Designing a minibinder for an RHS repeat protein

The target is an RHS repeat protein from Enterobacterales.

Target sequence: MRNGAEQRTTYGYDAFGRRSWKQDAFGVTTFVWDGNRLLSELRGGRSHLWIYEDDSFAPLAQISLGKGDTEHDAEVYWYHNDVSGMPRELTGAGGEIAWRADTA

Starting binder, the first baseline: MSIEIRKYDGSFEYEGKTYEFIINLIELEDRIDALLFTDDDEEVNGILSSEDPIRLYFDNGKTLLKASAVGPAPNIVLRLIKQ

Here is the predicted structure of the unmutated complex.
């Protein structure tokens, strides 16, 4: 049950109640917001940036890069949203599923 | 829609001091977003978050003018004017 590594996650929030950081046993993630849209997160030198349609909260793409990565190493993932605008899956450049909501 | 991603080493000058960085340019049809990495992240974020015009110089001879900075250190996100 609780033998071995202890699992603990803590969170920080900005004055507007938006999550500005989280810390777990492996490091700190920081978050950047553009209004109420999550724009970027950084963890361990790896950044994720979200691309949205103009005037929309529905994401179009997520870009993943690390410090020192070349354009060859950068990863682009495309969002597929249901009819209500909720993200249901991400696909990579070859169409492979990288994430699906029901697997969380 | 198309997205082109390119990495550069670069620098800018501010008040007589040179600040070095690694930057990933994310080129969209109507803008360039960027992720900037530097060892001086708090100081650089303070400078880039001002409304002062800052010109970034890249190792291939390219220069771009900063339009805005969005994120606090260490997660420095920039928007640049597309040529």
């Amino acid at each position: 049950m609780r033998n071995g590594a202890e699992q603990r996650t803590t969170y920080g929030y900005d004055a507007f109640g938006r999550r500005s950081w989280k810390q777990d046993a492996f490091g700190v993630t920081t978050f950047v917001w553009d209004g109420n849209r999550l724009l970027s997160e950084l963890r361990g030198g790896r950044s994720h940036l979200w691309i949205y349609e103009d005037d929309s909260f529905a994401p179009l793409a997520q870009i993943s890069l690390g410090k020192g990565d070349t354009e060859h190493d950068a990863e682009v993932y495309w969002y597929h949203n249901d009819v209500s605008g909720m993200p249901r899956e991400l696909t990579g450049a070859g169409g492979e599923i990288a994430w699906r909501a029901d697997t969380a | 829609m198309s997205i082109e991603i390119r990495k550069y080493d670069g620098s800018f000058e501010y008040e007589g001091k040179t600040y070095e960085f690694i930057i990933n340019l994310i080129e969209l049809e109507d803008r360039i977003d960027a992720l900037l990495f530097t060892d001086d992240d708090e100081e650089v974020n303070g400078i880039l978050s001002s409304e002062d015009p800052i010109r970034l110089y890249f190792d291939n001879g390219k220069t771009l003018l900063k339009a805005s900075a969005v994120g606090p250190a260490p997660n420095i996100v920039l928007r640049l004017i597309k040529q």

All structures and binding effects here are predicted by computer, not measured in a laboratory.

The binder's Met1 rests against the target's Leu60, and its Ile5 against the target's Ile63, Leu65 and Ala74. Does predicted binding go up, down or stay flat after Met1Phe and Ile5Thr? Down, sharply, and the mutant has no reliable bound position. Threonine is smaller and more polar than isoleucine and may suit that hydrophobic patch poorly, though either mutation could be responsible.

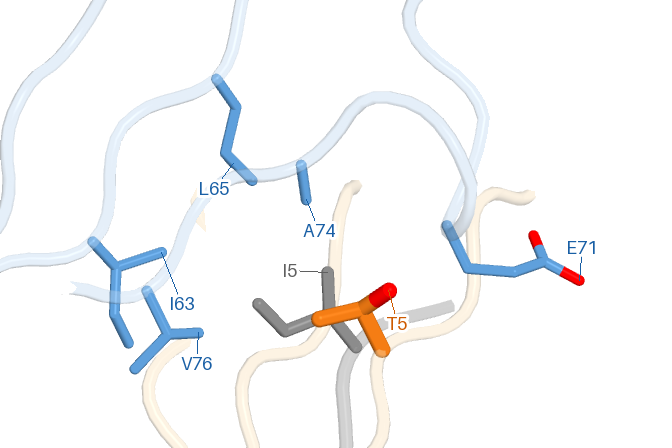
Ile5Thr, overlaid on the baseline's pose near target Ile63, Leu65 and Ala74, with the old side chain gray, the new one orange and target residues blue. Only one of the repeated predictions is pictured each time, with dashes for its possible hydrogen bonds; only those that persist from model to model count as bonds in the text.

Binder Ile3 touches target Ile63 and Trp78, while binder Phe37 lies along target Lys67. Would you expect Ile3Val with Phe37Met to destabilise the complex? Yes, it is predicted to be less stable, and its arrangement is uncertain. Losing a carbon at one site and a ring at the other may thin the packing, but the effects cannot be separated.

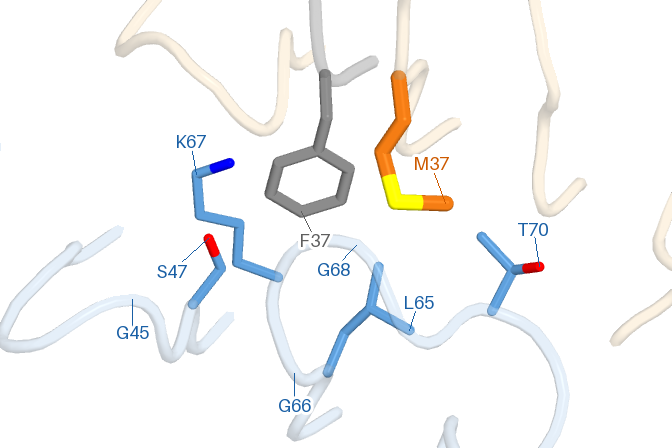
Phe37Met near target Leu65, Gly66 and Lys67.

Binder Leu28, on the second strand, only grazes target Ile51. How is predicted binding affected by Leu28Met? It isn't, really. Methionine makes fuller contact with Ile51, and a salt bridge appears between binder Arg79 and target Asp34, but neither brings a clear gain. The baseline stays.

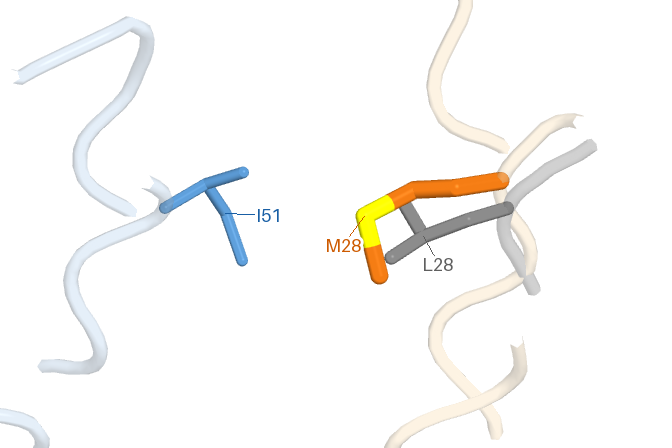
Leu28Met beside target Ile51.

Binder Gly71 sits in a loop, just within reach of target Val32. Up, down or flat for modelled binding after Gly71Met? Down. Methionine still only brushes Val32, so the added side chain finds little to hold. Some contacts form elsewhere, leaving the decline unexplained.

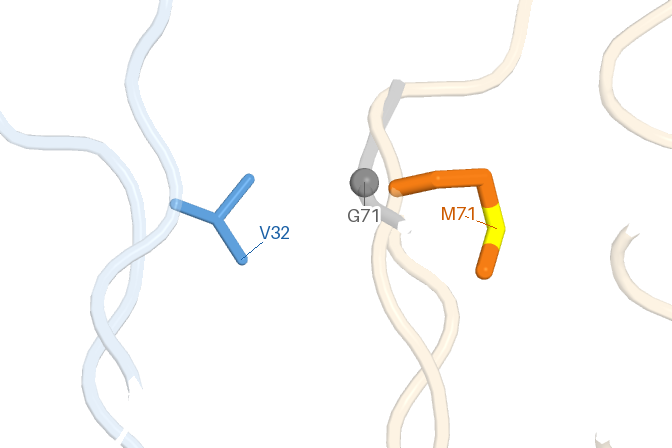
Gly71Met near target Val32.

Binder Ile5, on the first strand, nestles among target Ile63, Leu65 and Ala74. Would you expect Ile5His alone to destabilise the complex? Yes, the predicted loss is large, and no dependable pose emerges. A polar ring probably fits this greasy patch badly, in keeping with the earlier mutant carrying threonine here.

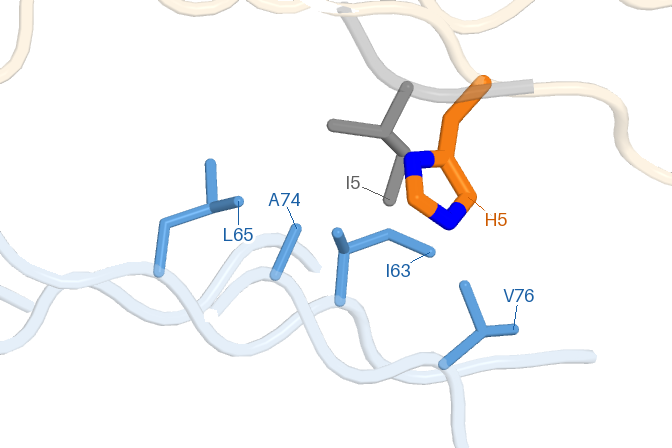
Ile5His near target Ile63, Leu65, Ala74 and Val76.

Binder Val70, on the fifth strand, contacts target Val32. How does Val70Ile affect computed binding? Hardly at all. Isoleucine meets target Leu39 instead, apparently trading one hydrophobic contact for another, and the baseline keeps valine.

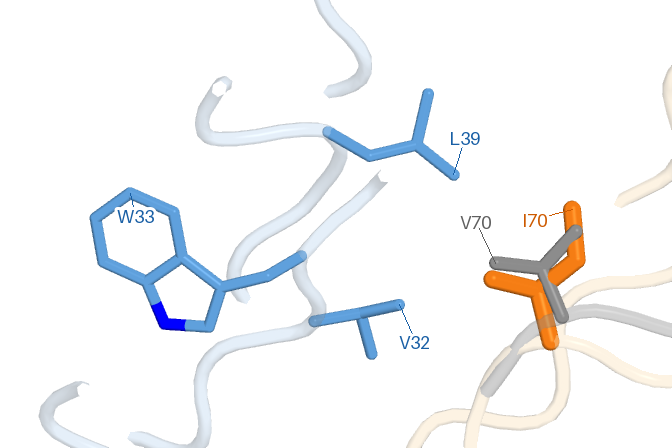
Val70Ile near target Val32 and Leu39.

Binder Asn24, on the second strand, leans on target Leu65. Is predicted binding up, down or flat after Asn24Leu? Down, with the binder's placement left in doubt. Leucine might seem a natural partner for Leu65, but it cannot make side-chain hydrogen bonds, and asparagine's amide may be useful near the neighbouring target loop.

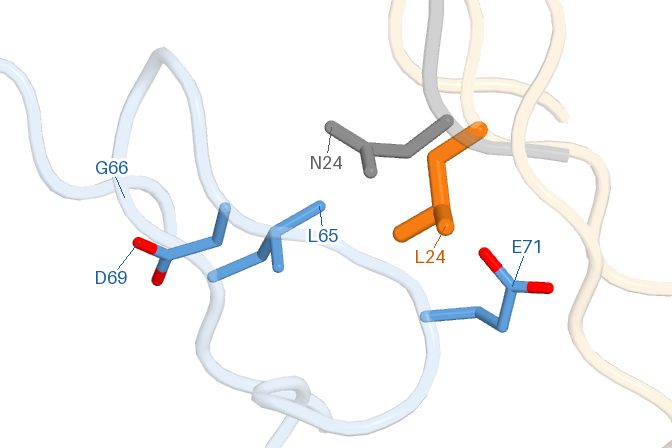
Asn24Leu near target Leu65, Gly66 and Asp69.

Binder Leu28 still skims target Ile51. Would you expect Leu28Phe to destabilise the complex? No, it is predicted to be stabilised, and this mutant becomes the baseline. Phenylalanine reaches both Ile51 and Leu60 of the target, while binder Met1 leaves Leu60 and the Arg79 salt bridge appears again. The broad ring probably covers hydrophobic surface that leucine and methionine cannot span.

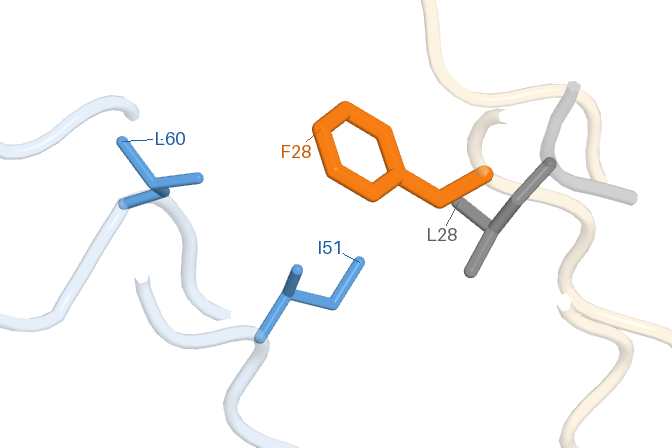
Leu28Phe beside target Ile51 and Leu60.

In this baseline, binder Ile26 touches target Leu49, and Phe28 covers target Ile51 and Leu60. How is predicted binding affected by Ile26Val with Phe28Tyr? Very little. Valine keeps Leu49, while tyrosine keeps Ile51 but loses Leu60. The pair seems tolerated, but neither mutation is carried forward.

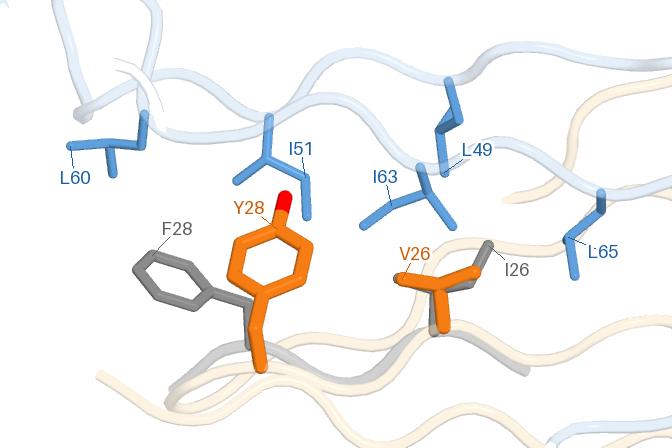
Ile26Val and Phe28Tyr near target Leu49, Ile51 and Leu60.

Binder Phe37, on the third strand, meets target Lys67, and binder Val70 now touches target Val32 and Leu39. Up, down or flat for modelled binding after Phe37Trp and Val70Phe? Up, and both enter the baseline. Tryptophan spreads across target Leu42, Ser47, Gly66 and Lys67, while phenylalanine lies against target Asp34 and Leu39. The larger rings plausibly bury more surface, though this mutant cannot tell us how much each contributes.

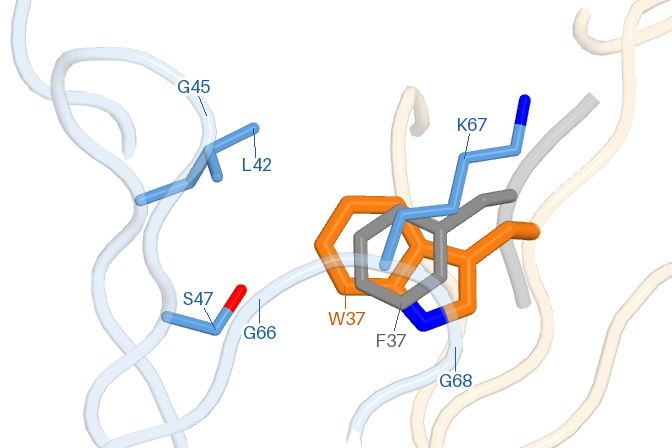
Phe37Trp among target Leu42, Ser47, Gly66 and Lys67.

Binder Ile22, on the second strand, now rests against target Lys67. Would you expect Ile22Thr to destabilise the complex? No, predicted stability stays about the same. Threonine keeps the contact, suggesting that this spot beside a charged loop residue accepts some polarity. The baseline retains isoleucine.

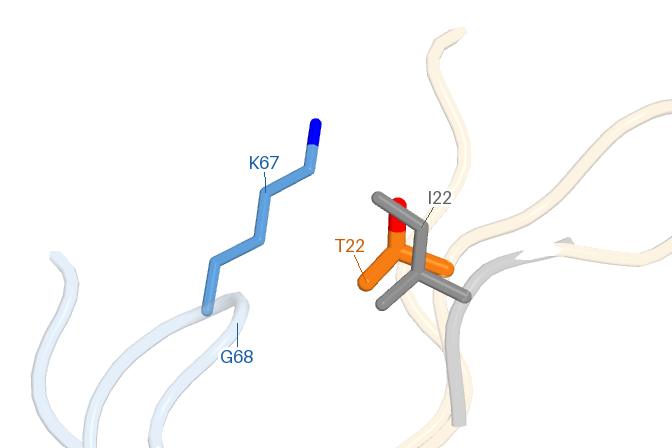
Ile22Thr near target Lys67 and Gly68.

Binder Phe70 lies against target Asp34 and Leu39. How is computed binding affected by Phe70Thr? Negatively. Threonine gives up those partners and touches target Val32 instead, and binder Ile26 loses target Leu49. Since valine, isoleucine and phenylalanine can all reach Leu39, the site probably prefers a hydrophobic side chain.

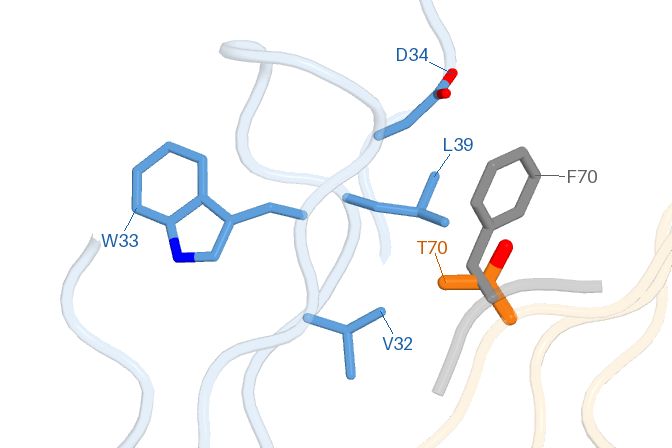
Phe70Thr near target Val32, Asp34 and Leu39.

Binder Ile3, near the start of the chain, contacts target Ile63, Val76 and Trp78. Does Ile3Leu send predicted binding up, down or leave it flat? Flat. Leucine loses Val76 but holds Ile63 and Trp78, so hydrophobic bulk may matter more here than exact branching. Isoleucine stays.

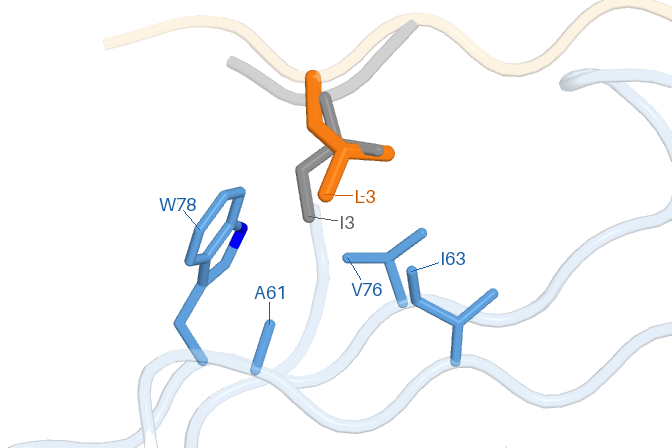
Ile3Leu near target Ile63, Val76 and Trp78.

Binder Asp33, on the third strand, makes only glancing contact with target Ile51. Would you expect Asp33Asn to destabilise the complex? No, the complex is predicted to gain stability, and the mutation joins the baseline. Asparagine only brushes target Leu49 and Ile51, so its own packing explains little, but a neutral amide may cost less than a charge beside these hydrophobic residues. Elsewhere, binder Arg6 forms a salt bridge with target Glu71, and binder Phe70 adds target Val32.

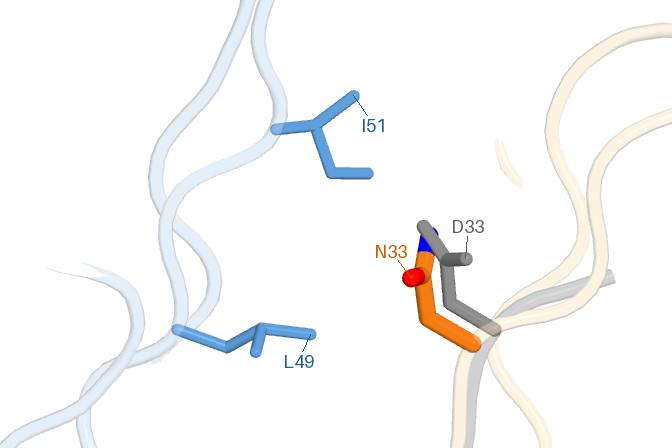
Asp33Asn near target Leu49 and Ile51.

Binder Gly71 remains at the fringe of target Val32. How is modelled binding affected by Gly71Leu? Not appreciably. Like methionine before it, leucine scarcely reaches Val32, so extra bulk seems to offer nothing here, although the contacts do not explain why methionine fared worse in its baseline. Glycine stays.

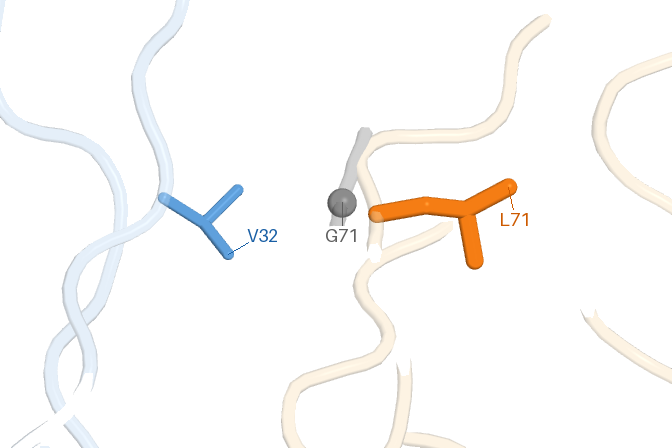
Gly71Leu near target Val32.

Binder Arg79, on the sixth strand, forms a salt bridge with target Asp34 but also sits near the positive target Arg37. Up, down or flat for predicted binding after Arg79Asp? Far down. Aspartate finds no lasting partner, and the binder's Pro74 and Asn75 lose target Thr30. Reversing the charge probably turns attraction to Asp34 into repulsion, outweighing any relief near Arg37.

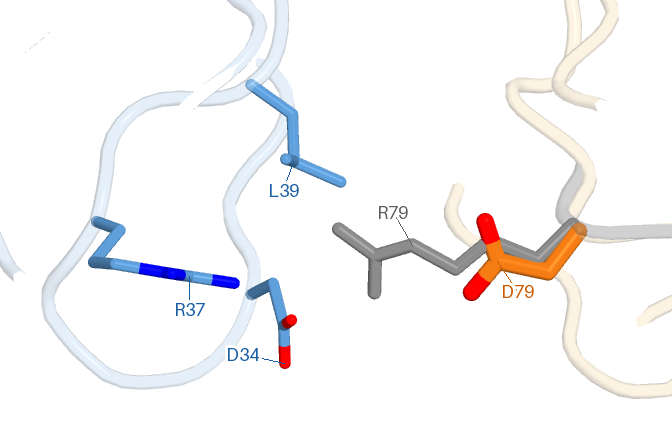
Arg79Asp near target Asp34 and Arg37.

Binder Phe28 now spans target Ile51, Leu60 and Trp78. Would you expect Phe28Leu to destabilise the complex? Yes, predicted stability falls. Leucine makes only faint contact with Ile51 and Leu60 and misses Trp78. This mirrors the earlier gain and supports the idea that the ring's breadth matters.

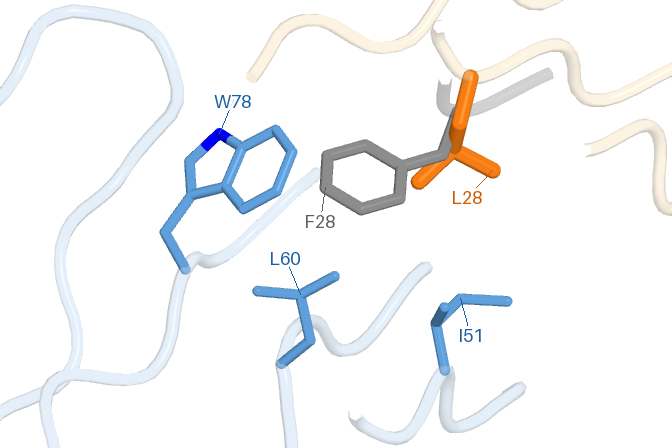
Phe28Leu near target Ile51, Leu60 and Trp78.

The best design overall carries Leu28Phe, Asp33Asn, Phe37Trp and Val70Phe. It is predicted to bind far better than the starting binder, with a confidently modelled interface.

Final binder: MSIEIRKYDGSFEYEGKTYEFIINLIEFEDRINALLWTDDDEEVNGILSSEDPIRLYFDNGKTLLKASAFGPAPNIVLRLIKQ

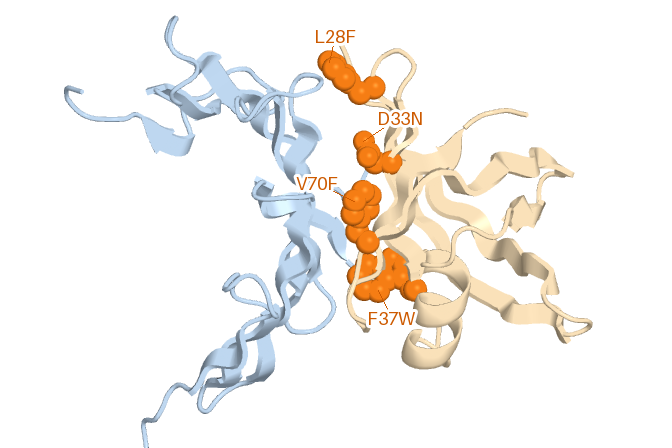
The whole final complex, with the target pale blue, the binder pale orange and the side chains that differ from the start as orange spheres.

The predictions favor a binder that covers the hydrophobic faces of this target's strands. They favor an aromatic ring at binder position 28 over target Ile51, Leu60 and Trp78, and aliphatic side chains at 3 and 26 against target Ile63. Tryptophan at 37, reaching from target Leu42 to Lys67, and phenylalanine at 70, over target Val32 and Leu39, are favored as a pair. Isoleucine is worth keeping at 5, although in the final model it lies against target Glu71 rather than its original patch.

Among the binder's polar positions, the predictions favor asparagine at 24, where it finally hydrogen bonds to the backbone of target Asp69, neutral asparagine at 33, and a positive side chain at 79 facing target Asp34. They argue against polar replacements at 5 and 70, leucine at 24 or 28, and a negative charge at 79, and they offer no reward for bulk at 71.